# Mutating a nanobody against an archaeal CYTH domain-containing protein

The target was a CYTH domain-containing protein from Archaea.

Target sequence: MPEHMEIERRFIVDGREAKPWRAVGEAVSIEQHYGVGEWLSVEGDTLTHGGEVVAALGEQQRRHLNEVSDWTTRLRRKNATYTLTYKSRLSKDTSLELEWTVASEMAEQLLENGPFPSVRKTRYVVTRPDGFIWEVDEFEGALAGLVLAEVELQSSDQLVTMPEWVGHEITGLGSWSNRALAETLARESA

Starting nanobody sequence: QVQLVESGGGLVQSGDSLRLSCTASGRTESIFFMGWYRQAPGKRRELVADILMGGYIDYADSVKGRFTISRDNTKDTVYLQMNSLKPEDTAVYYCNAFASRDAQLYWGKGTQVTVSS

Predicted structure:
């Protein structure tokens, strides 16, 4: 009965050849900033920044925030929308994720505490003939040329037909997480 | 424009150790990560260990505590120290590297490791 569970598999994609995922979806620019949770507090039913409300907490979200202490925290900008995510890895393919939409003014105030480790990427959402949804991320900047794909699952044992452009599986490898990539870039630029 | 040259494979007995090395040459200043994968007959290629330029390291569960990945001071050479080898470690071991300025993932040709019982 766990609410807020995400199950996914992750892969490297060879991005130097034909890019068929681009033909089936519109590009969405994404910017993700890590470690923002250091500046947030739980106060009753709310998540706050400097005493100002960032998000309202449901009962299940509050329970998870009390029970888990090893969150990866992220602020994502997608067009004009900001999403705050608390993510905790439960297994190689399964994570607990809590998410809230954040007002742009509050998100910008939170980002002023930076700089935060960050990545930029273009995401394409691809629905395959077998009904599975793939997210293909083309990284930008210093990681340009790196392409990773994720497929969202309903259970860990589902059989998935692999697209021809999928390479080696990297599911559960922490060094390939967006957080690890962002932190590595921050160290290289320092 | 990066080439990967592997060495150190061979035939050993169960319980022995081997050390693999992989040296990158060419435009190596932009290598962001290097790693080792392996493929046994009839199985899919799987990660063994990797190391990012920023110091992150991952190991497959099956090799944790027995294998150690490391990188030399120039960051052009990565090593895989394989201790307490088992017959199930028998595979072709491949080195890879991502060079960010080339926007390209490179693979070595692989080196055979065979562990007899």
């Amino acid at each position: 009965m766990p609410e807020h569970m995400e199950i996914e598999r992750r892969f490297i994609v060879d991005g130097r050849e034909a890019k068929p995922w681009r033909a089936v979806g519109e590009a969405v620019s994404i910017e993700q900033h890590y470690g923002v949770g250091e500046w947030l507090s739980v106060e009753g039913d709310t998540l706050t920044h400097g005493g100002e409300v960032v998000a309202a907490l449901g009962e299940q979200q509050r329970r998870h925030l009390n029970e888990v202490s090893d969150w990866t925290t992220r602020l994502r900008r997608k067009n004009a929308t900001y999403t705050l995510t608390y993510k905790s890895r439960l297994s190689k393919d399964t994570s607990l994720e809590l998410e809230w939409t954040v007002a742009s003014e509050m998100a910008e105030q939170l980002l002023e505490n930076g700089p935060f480790p960050s990545v930029r990427k273009t995401r394409y959402v691809v629905t395959r003939p077998d009904g599975f949804i793939w997210e293909v991320d083309e990284f930008e900047g210093a990681l340009a040329g790196l392409v990773l794909a994720e497929v969202e699952l309903q259970s860990s044992d589902q059989l998935v037909t692999m697209p021809e452009w999928v390479g080696h599986e990297i599911t559960g490898l922490g060094s390939w997480s967006n957080r690890a990539l962002a932190e590595t870039l921050a160290r290289e630029s320092a | 424009q990066v080439q990967l040259v592997e060495s150190g494979g061979g035939l050993v007995q169960s319980g022995d150790s081997l050390r693999l090395s992989c040296t990158a040459s060419g435009r190596t200043e932009s290598i962001f990560f290097m790693g080792w994968y392996r493929q046994a007959p009839g199985k899919r290629r799987e990660l063994v260990a990797d190391i990012l330029m920023g110091g992150y390291i991952d190991y497959a569960d099956s090799v944790k505590g027995r294998f150690t990945i490391s990188r030399d001071n120039t960051k052009d050479t990565v090593y895989l120290q394989m201790n307490s080898l088992k017959p199930e470690d028998t595979a072709v071991y491949y080195c890879n590297a991502f060079a960010s300025r080339d926007a390209q993932l490179y693979w070595g040709k692989g080196t055979q490791v065979t562990v007899s019982s």

All structures and binding effects described here were computed, and would need confirming by experiment.

## Step 1. Positions 56 and 58

Two CDR2 mutations came together: Y to W at position 56 and D to I at position 58. Y56 lay against target S175, A180 and E183 and hydrogen-bonded to E183, while D58 touched target L173 and hydrogen-bonded to G174 and S175.

Computed binding went down, so the starting design remained the baseline. The variant could not be placed reliably. Isoleucine cannot make aspartate's side-chain hydrogen bonds, but either mutation could have been responsible.

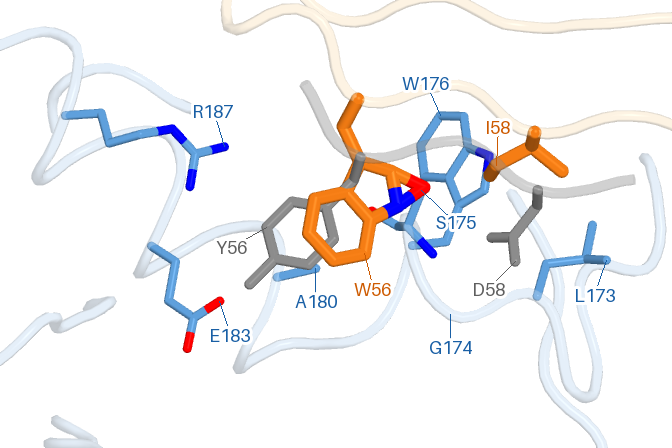
Y to W at position 56 and D to I at position 58, with old side chains gray, new ones orange, and target residues, including G174, S175 and E183, blue. Dashes in these pictures mark polar contacts in a single prediction; some don't hold up in repeat predictions, and the text doesn't count them.

## Step 2. Positions 32 and 56

F to I at position 32, in CDR1, accompanied Y to P at position 56. F32 had rested on target L143, L181, T184 and L185, and Y56 on S175, A180 and E183.

The pair was predicted to bind more weakly and was dropped. No dependable structure emerged. Both mutations removed aromatic rings, and proline may also have strained the backbone.

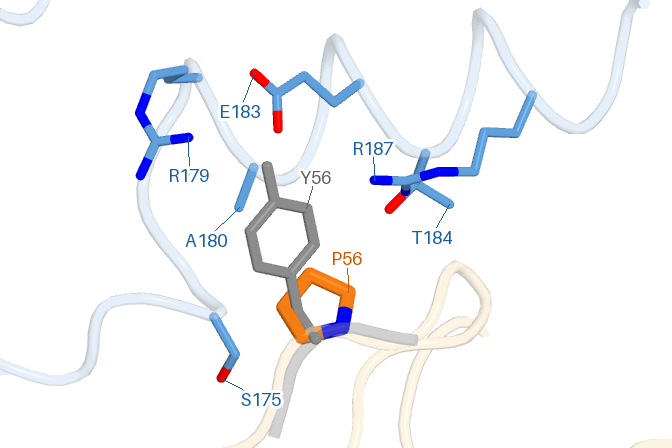
Y to P at position 56, near target S175, A180 and E183.

## Step 3. Position 58

D to Y at position 58 replaced the hydrogen-bond partner of target G174 and S175, this time alone.

The result was a predicted loss, and the baseline stood. The binding geometry was uncertain, but a compact carboxylate probably suited the target's backbone and serine hydroxyl better than a bulky ring.

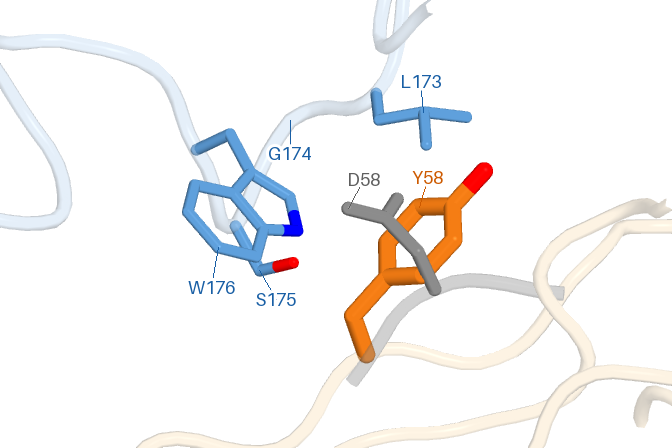
D to Y at position 58, beside target L173, G174 and S175.

## Step 4. Position 103

In CDR3, A to N at position 103 altered a residue that only grazed target R16, A144 and G145.

Computed binding stayed about level, and alanine was kept. A peripheral position might explain this tolerance, though there was no trustworthy model of the complex.

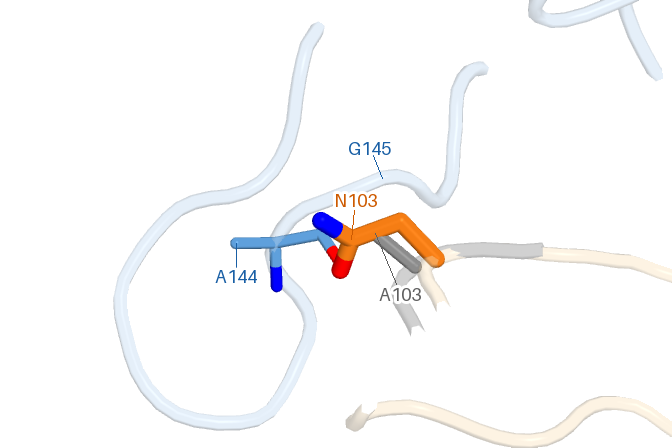
A to N at position 103, near target A144 and G145.

## Step 5. Positions 52 and 100

This step combined L to M at position 52, in CDR2, with S to L at position 100, in CDR3. L52 had touched target S175, and S100 had hydrogen-bonded to the backbone of target A142.

The variant was predicted to bind more tightly and became the baseline. M52 reached target S175, W176 and L181, while L100 traded the hydrogen bond for contact with target L146. Binder L105 also gained target H168, and binder F98 lost target G145. Better nonpolar packing was a likely cause, although neither mutation was tested alone.

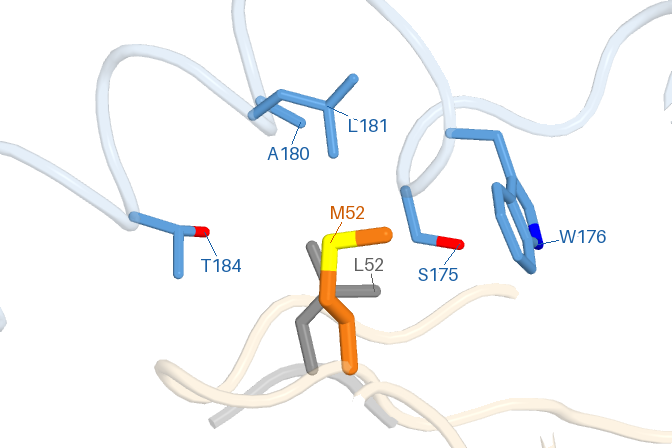
L to M at position 52, with target S175, W176 and L181.

## Step 6. Position 98

F to Y at position 98 added a hydroxyl to a CDR3 ring that sat against target I12, L146 and W176.

Computed binding went up sharply, and Y98 joined the baseline. Tyrosine touched the same residues, and binder Q104 lost contact with target R16, so the contacts did not explain the gain.

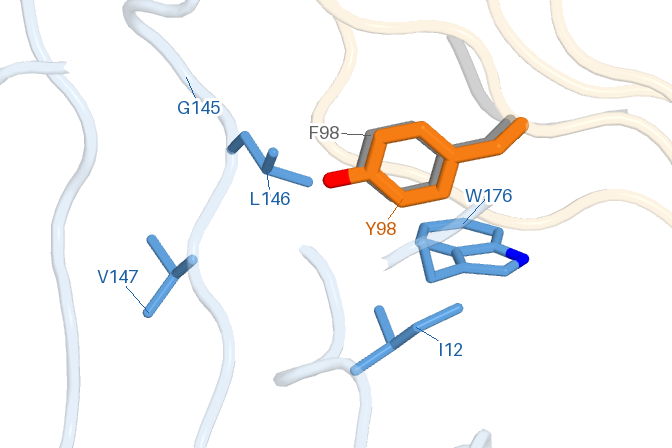
F to Y at position 98, among target I12, L146 and W176.

## Step 7. Position 33

F to S at position 33 removed a CDR1 ring that contacted target S175, W176 and L181.

Predicted binding was essentially unchanged, and F33 stayed. Serine only brushed W176, while binder M52 gained W176 and lost target A180, L181 and T184. The flexible methionine may have compensated for the missing ring.

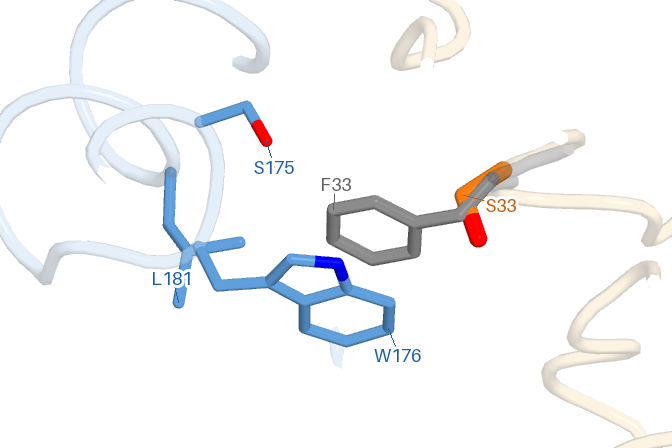
F to S at position 33, facing target S175, W176 and L181.

## Step 8. Position 103

Next came A to I at position 103. In the current baseline, A103 touched target G145 and shared a backbone-to-backbone hydrogen bond with target G15.

A large predicted loss followed, and the mutation was discarded. Isoleucine contacted both glycines, but the hydrogen bond was gone. Its branched side chain may have held the backbones apart.

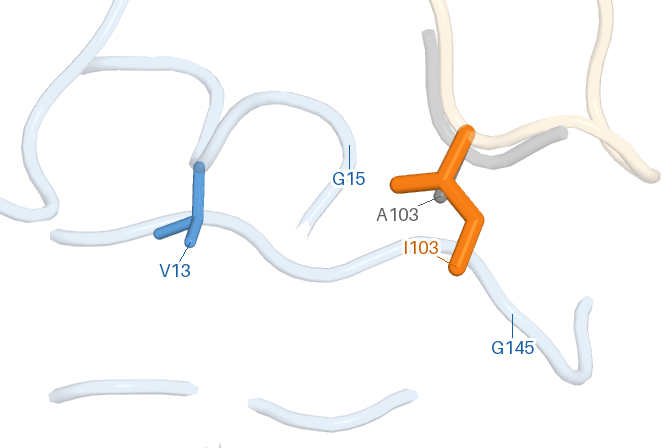
A to I at position 103, near target G15 and G145.

## Step 9. Position 105

L to S at position 105 shortened a CDR3 side chain that leaned on target I12 and H168.

This was a poorer predicted binder, so leucine remained. Serine hydrogen-bonded to target D14 through both backbone and side chain, which apparently did not repay the lost packing.

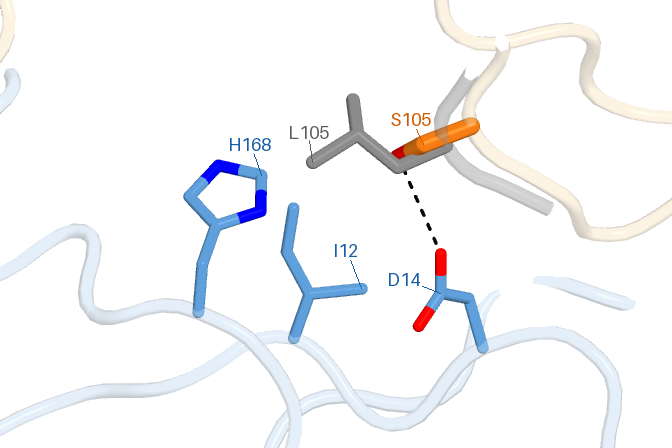
L to S at position 105, with target I12, D14 and H168.

## Step 10. Position 105

L to H at position 105 put a polar ring where leucine met target I12 and H168.

Computed binding went down steeply, leaving the baseline unchanged. Histidine kept both contacts, but the binder's framework residue Y37 lost its hydrogen bond and packing with H168. Histidine may have disturbed that pairing, outweighing new contacts from binder F32 to target T184 and binder Y56 to target R179.

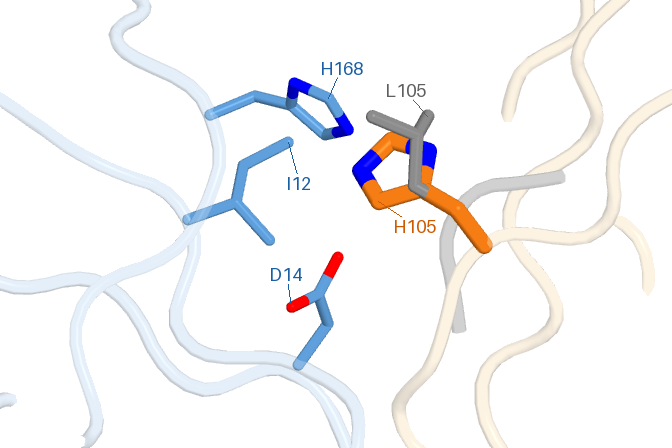
L to H at position 105, with target I12, D14 and H168.

## Step 11. Position 103

A to L at position 103 again enlarged the residue lying beside target G15 and G145.

The variant was predicted to bind much more weakly and was set aside. Its placement was unresolved, but together with step 8 it suggested crowding. Asparagine had been tolerated in an earlier baseline, where this position sat more loosely against the target.

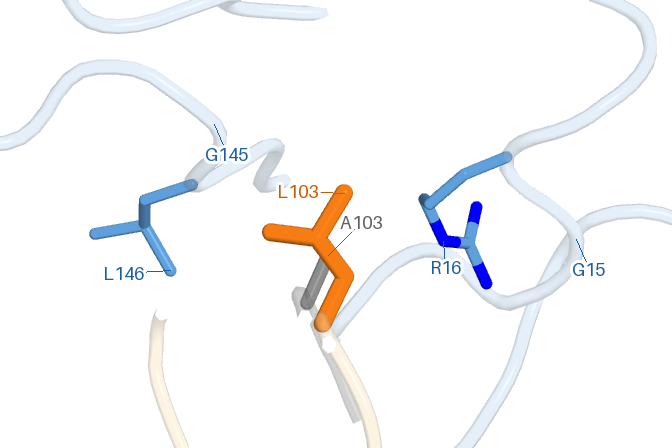
A to L at position 103, near target G15, R16 and G145.

## Step 12. Positions 54 and 100

G to L at position 54, in CDR2, was paired with L to F at position 100. The backbone of G54 had hydrogen-bonded to target R187, and L100 had touched target L146.

The pair gave a much poorer predicted binder and was not kept. F100 spread along the target loop from A142 to L146, but L54 found no stable partner, and binder M52 lost target T184. Losing glycine's backbone geometry may have been costly, though the mutations' effects were not separated.

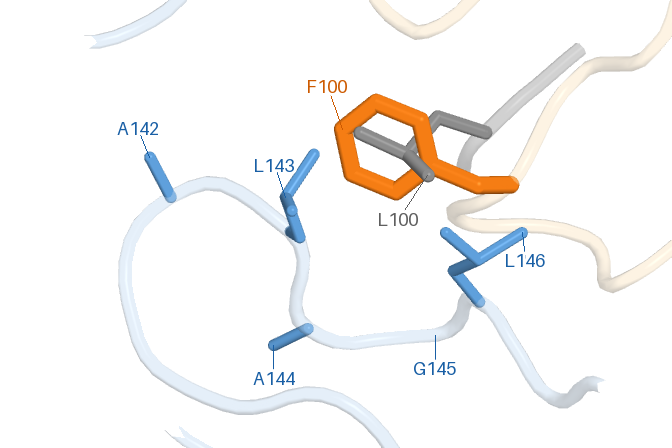
L to F at position 100, along target A142 to L146.

## Step 13. Position 56

Y to M at position 56 changed only the tyrosine that covered target S175 and A180 and hydrogen-bonded to E183.

The predicted loss was large, and tyrosine was retained. Methionine still touched S175 and A180 but no longer engaged E183. Binder M52 lost target A180, L181 and T184, although binder F33 gained target I12. The tyrosine probably both anchored this helical surface and supported neighboring packing.

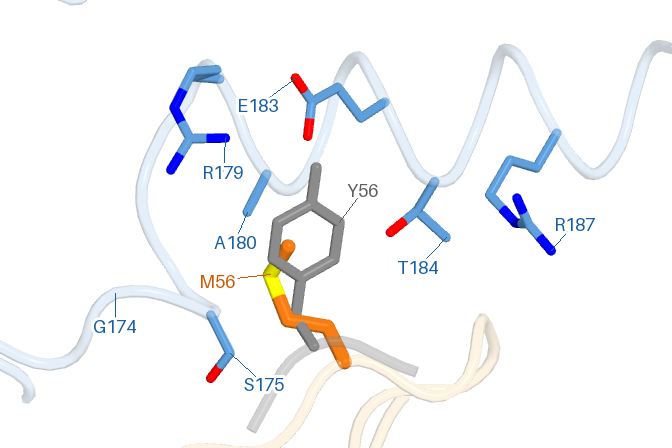
Y to M at position 56, beside target S175, A180 and E183.

## Step 14. Positions 33 and 56

F to P at position 33 came with Y to A at position 56. F33 had contacted target S175, W176 and L181, and Y56 had contacted S175, A180 and E183.

Computed binding went down, and neither mutation was adopted. P33 kept only W176, and A56 only S175. Losing the bond to E183 again seemed a likely cost, but the contacts did not explain why the loss was milder than in step 13.

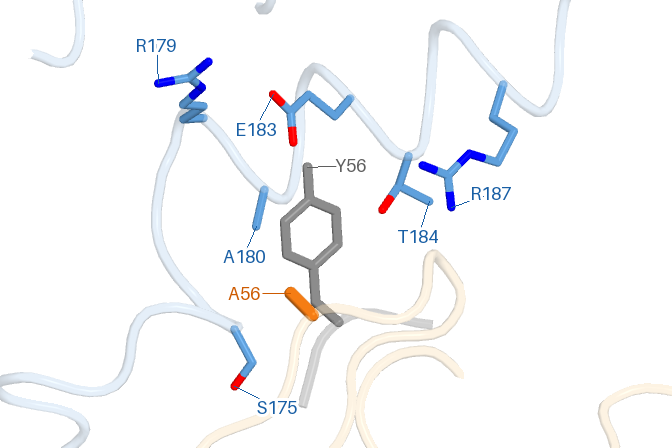
Y to A at position 56, near target S175, A180 and E183.

## Step 15. Position 54

G to S at position 54 added a small side chain where the binder's backbone bonded to target R187.

The mutant was predicted to bind more weakly, so glycine stayed. Serine touched and hydrogen-bonded to target T184, but the R187 bond disappeared, as it had with leucine, and binder L105 lost target I12. Glycine may allow a turn that other residues adopt less easily.

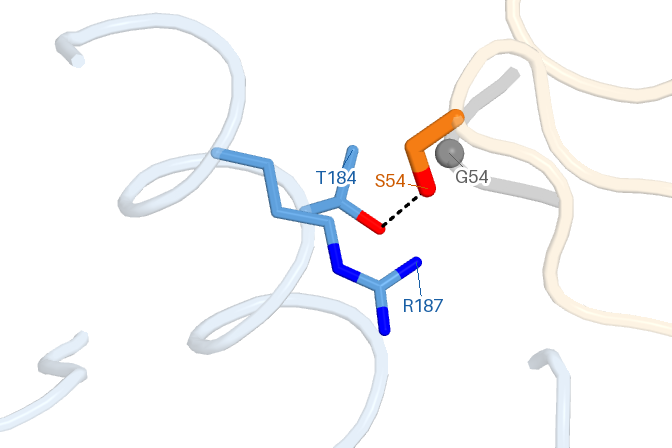
G to S at position 54, with target T184 and R187.

## Step 16. Position 102

D to L at position 102 removed a negative charge from a CDR3 residue that only skimmed target G15.

The result was a better predicted binder, which became the baseline. Leucine itself made no lasting target contact. Binder L105 gained a backbone hydrogen bond to target D14, while binder D58 lost its packing against target S175. The benefit was probably indirect, perhaps through a shifted loop or less repulsion from D14.

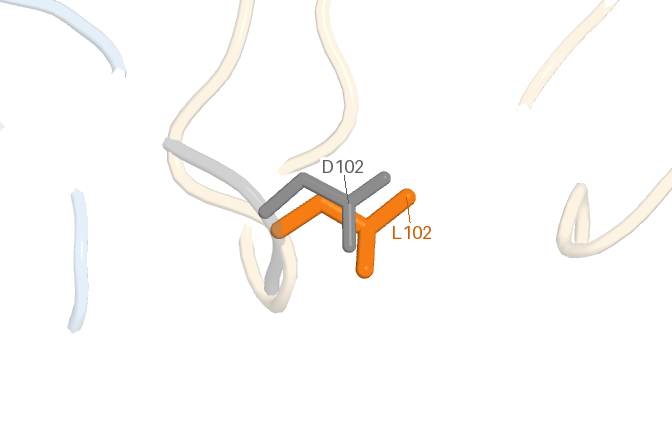
D to L at position 102, with no target residue near enough to be shown.

## The final design and what the target favored

The best design came from step 16 and was predicted to bind far more tightly than the start, with a confidently modelled interface. It carried L to M at position 52, F to Y at position 98, S to L at position 100 and D to L at position 102.

Final sequence: QVQLVESGGGLVQSGDSLRLSCTASGRTESIFFMGWYRQAPGKRRELVADIMMGGYIDYADSVKGRFTISRDNTKDTVYLQMNSLKPEDTAVYYCNAYALRLAQLYWGKGTQVTVSS

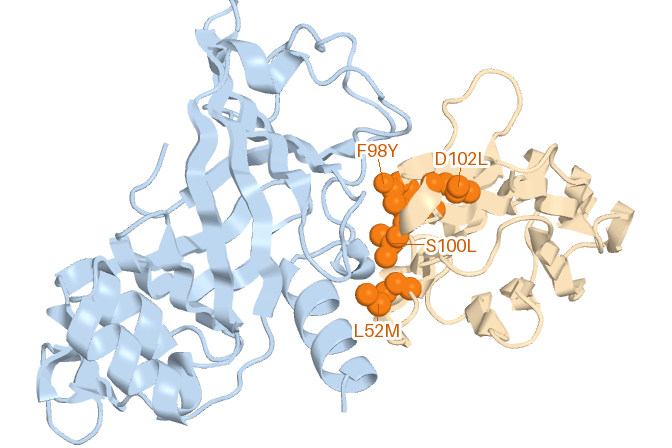
The final complex, with the target pale blue, the binder pale orange and the side chains that differ from the start as orange spheres.

The predictions favored nonpolar or aromatic side chains over the target's hydrophobic surface: binder F32 and M52 against target L181 and T184, Y98 against I12, L146 and W176, and L100 against L143 and L146. Leucine was preferred at position 105, where it shared target H168 with binder Y37 and W107, and over aspartate at position 102. The ring of binder F33 appeared dispensable.

Around this surface, the predictions favored keeping specific hydrogen bonds: binder Y56 to target E183, D58 to G174 and S175, and the backbones of the small G54 and A103 to R187 and G15, respectively. They argued against replacing binder G54, Y56 or D58, against bulky nonpolar side chains at position 103, and against polar ones at position 105.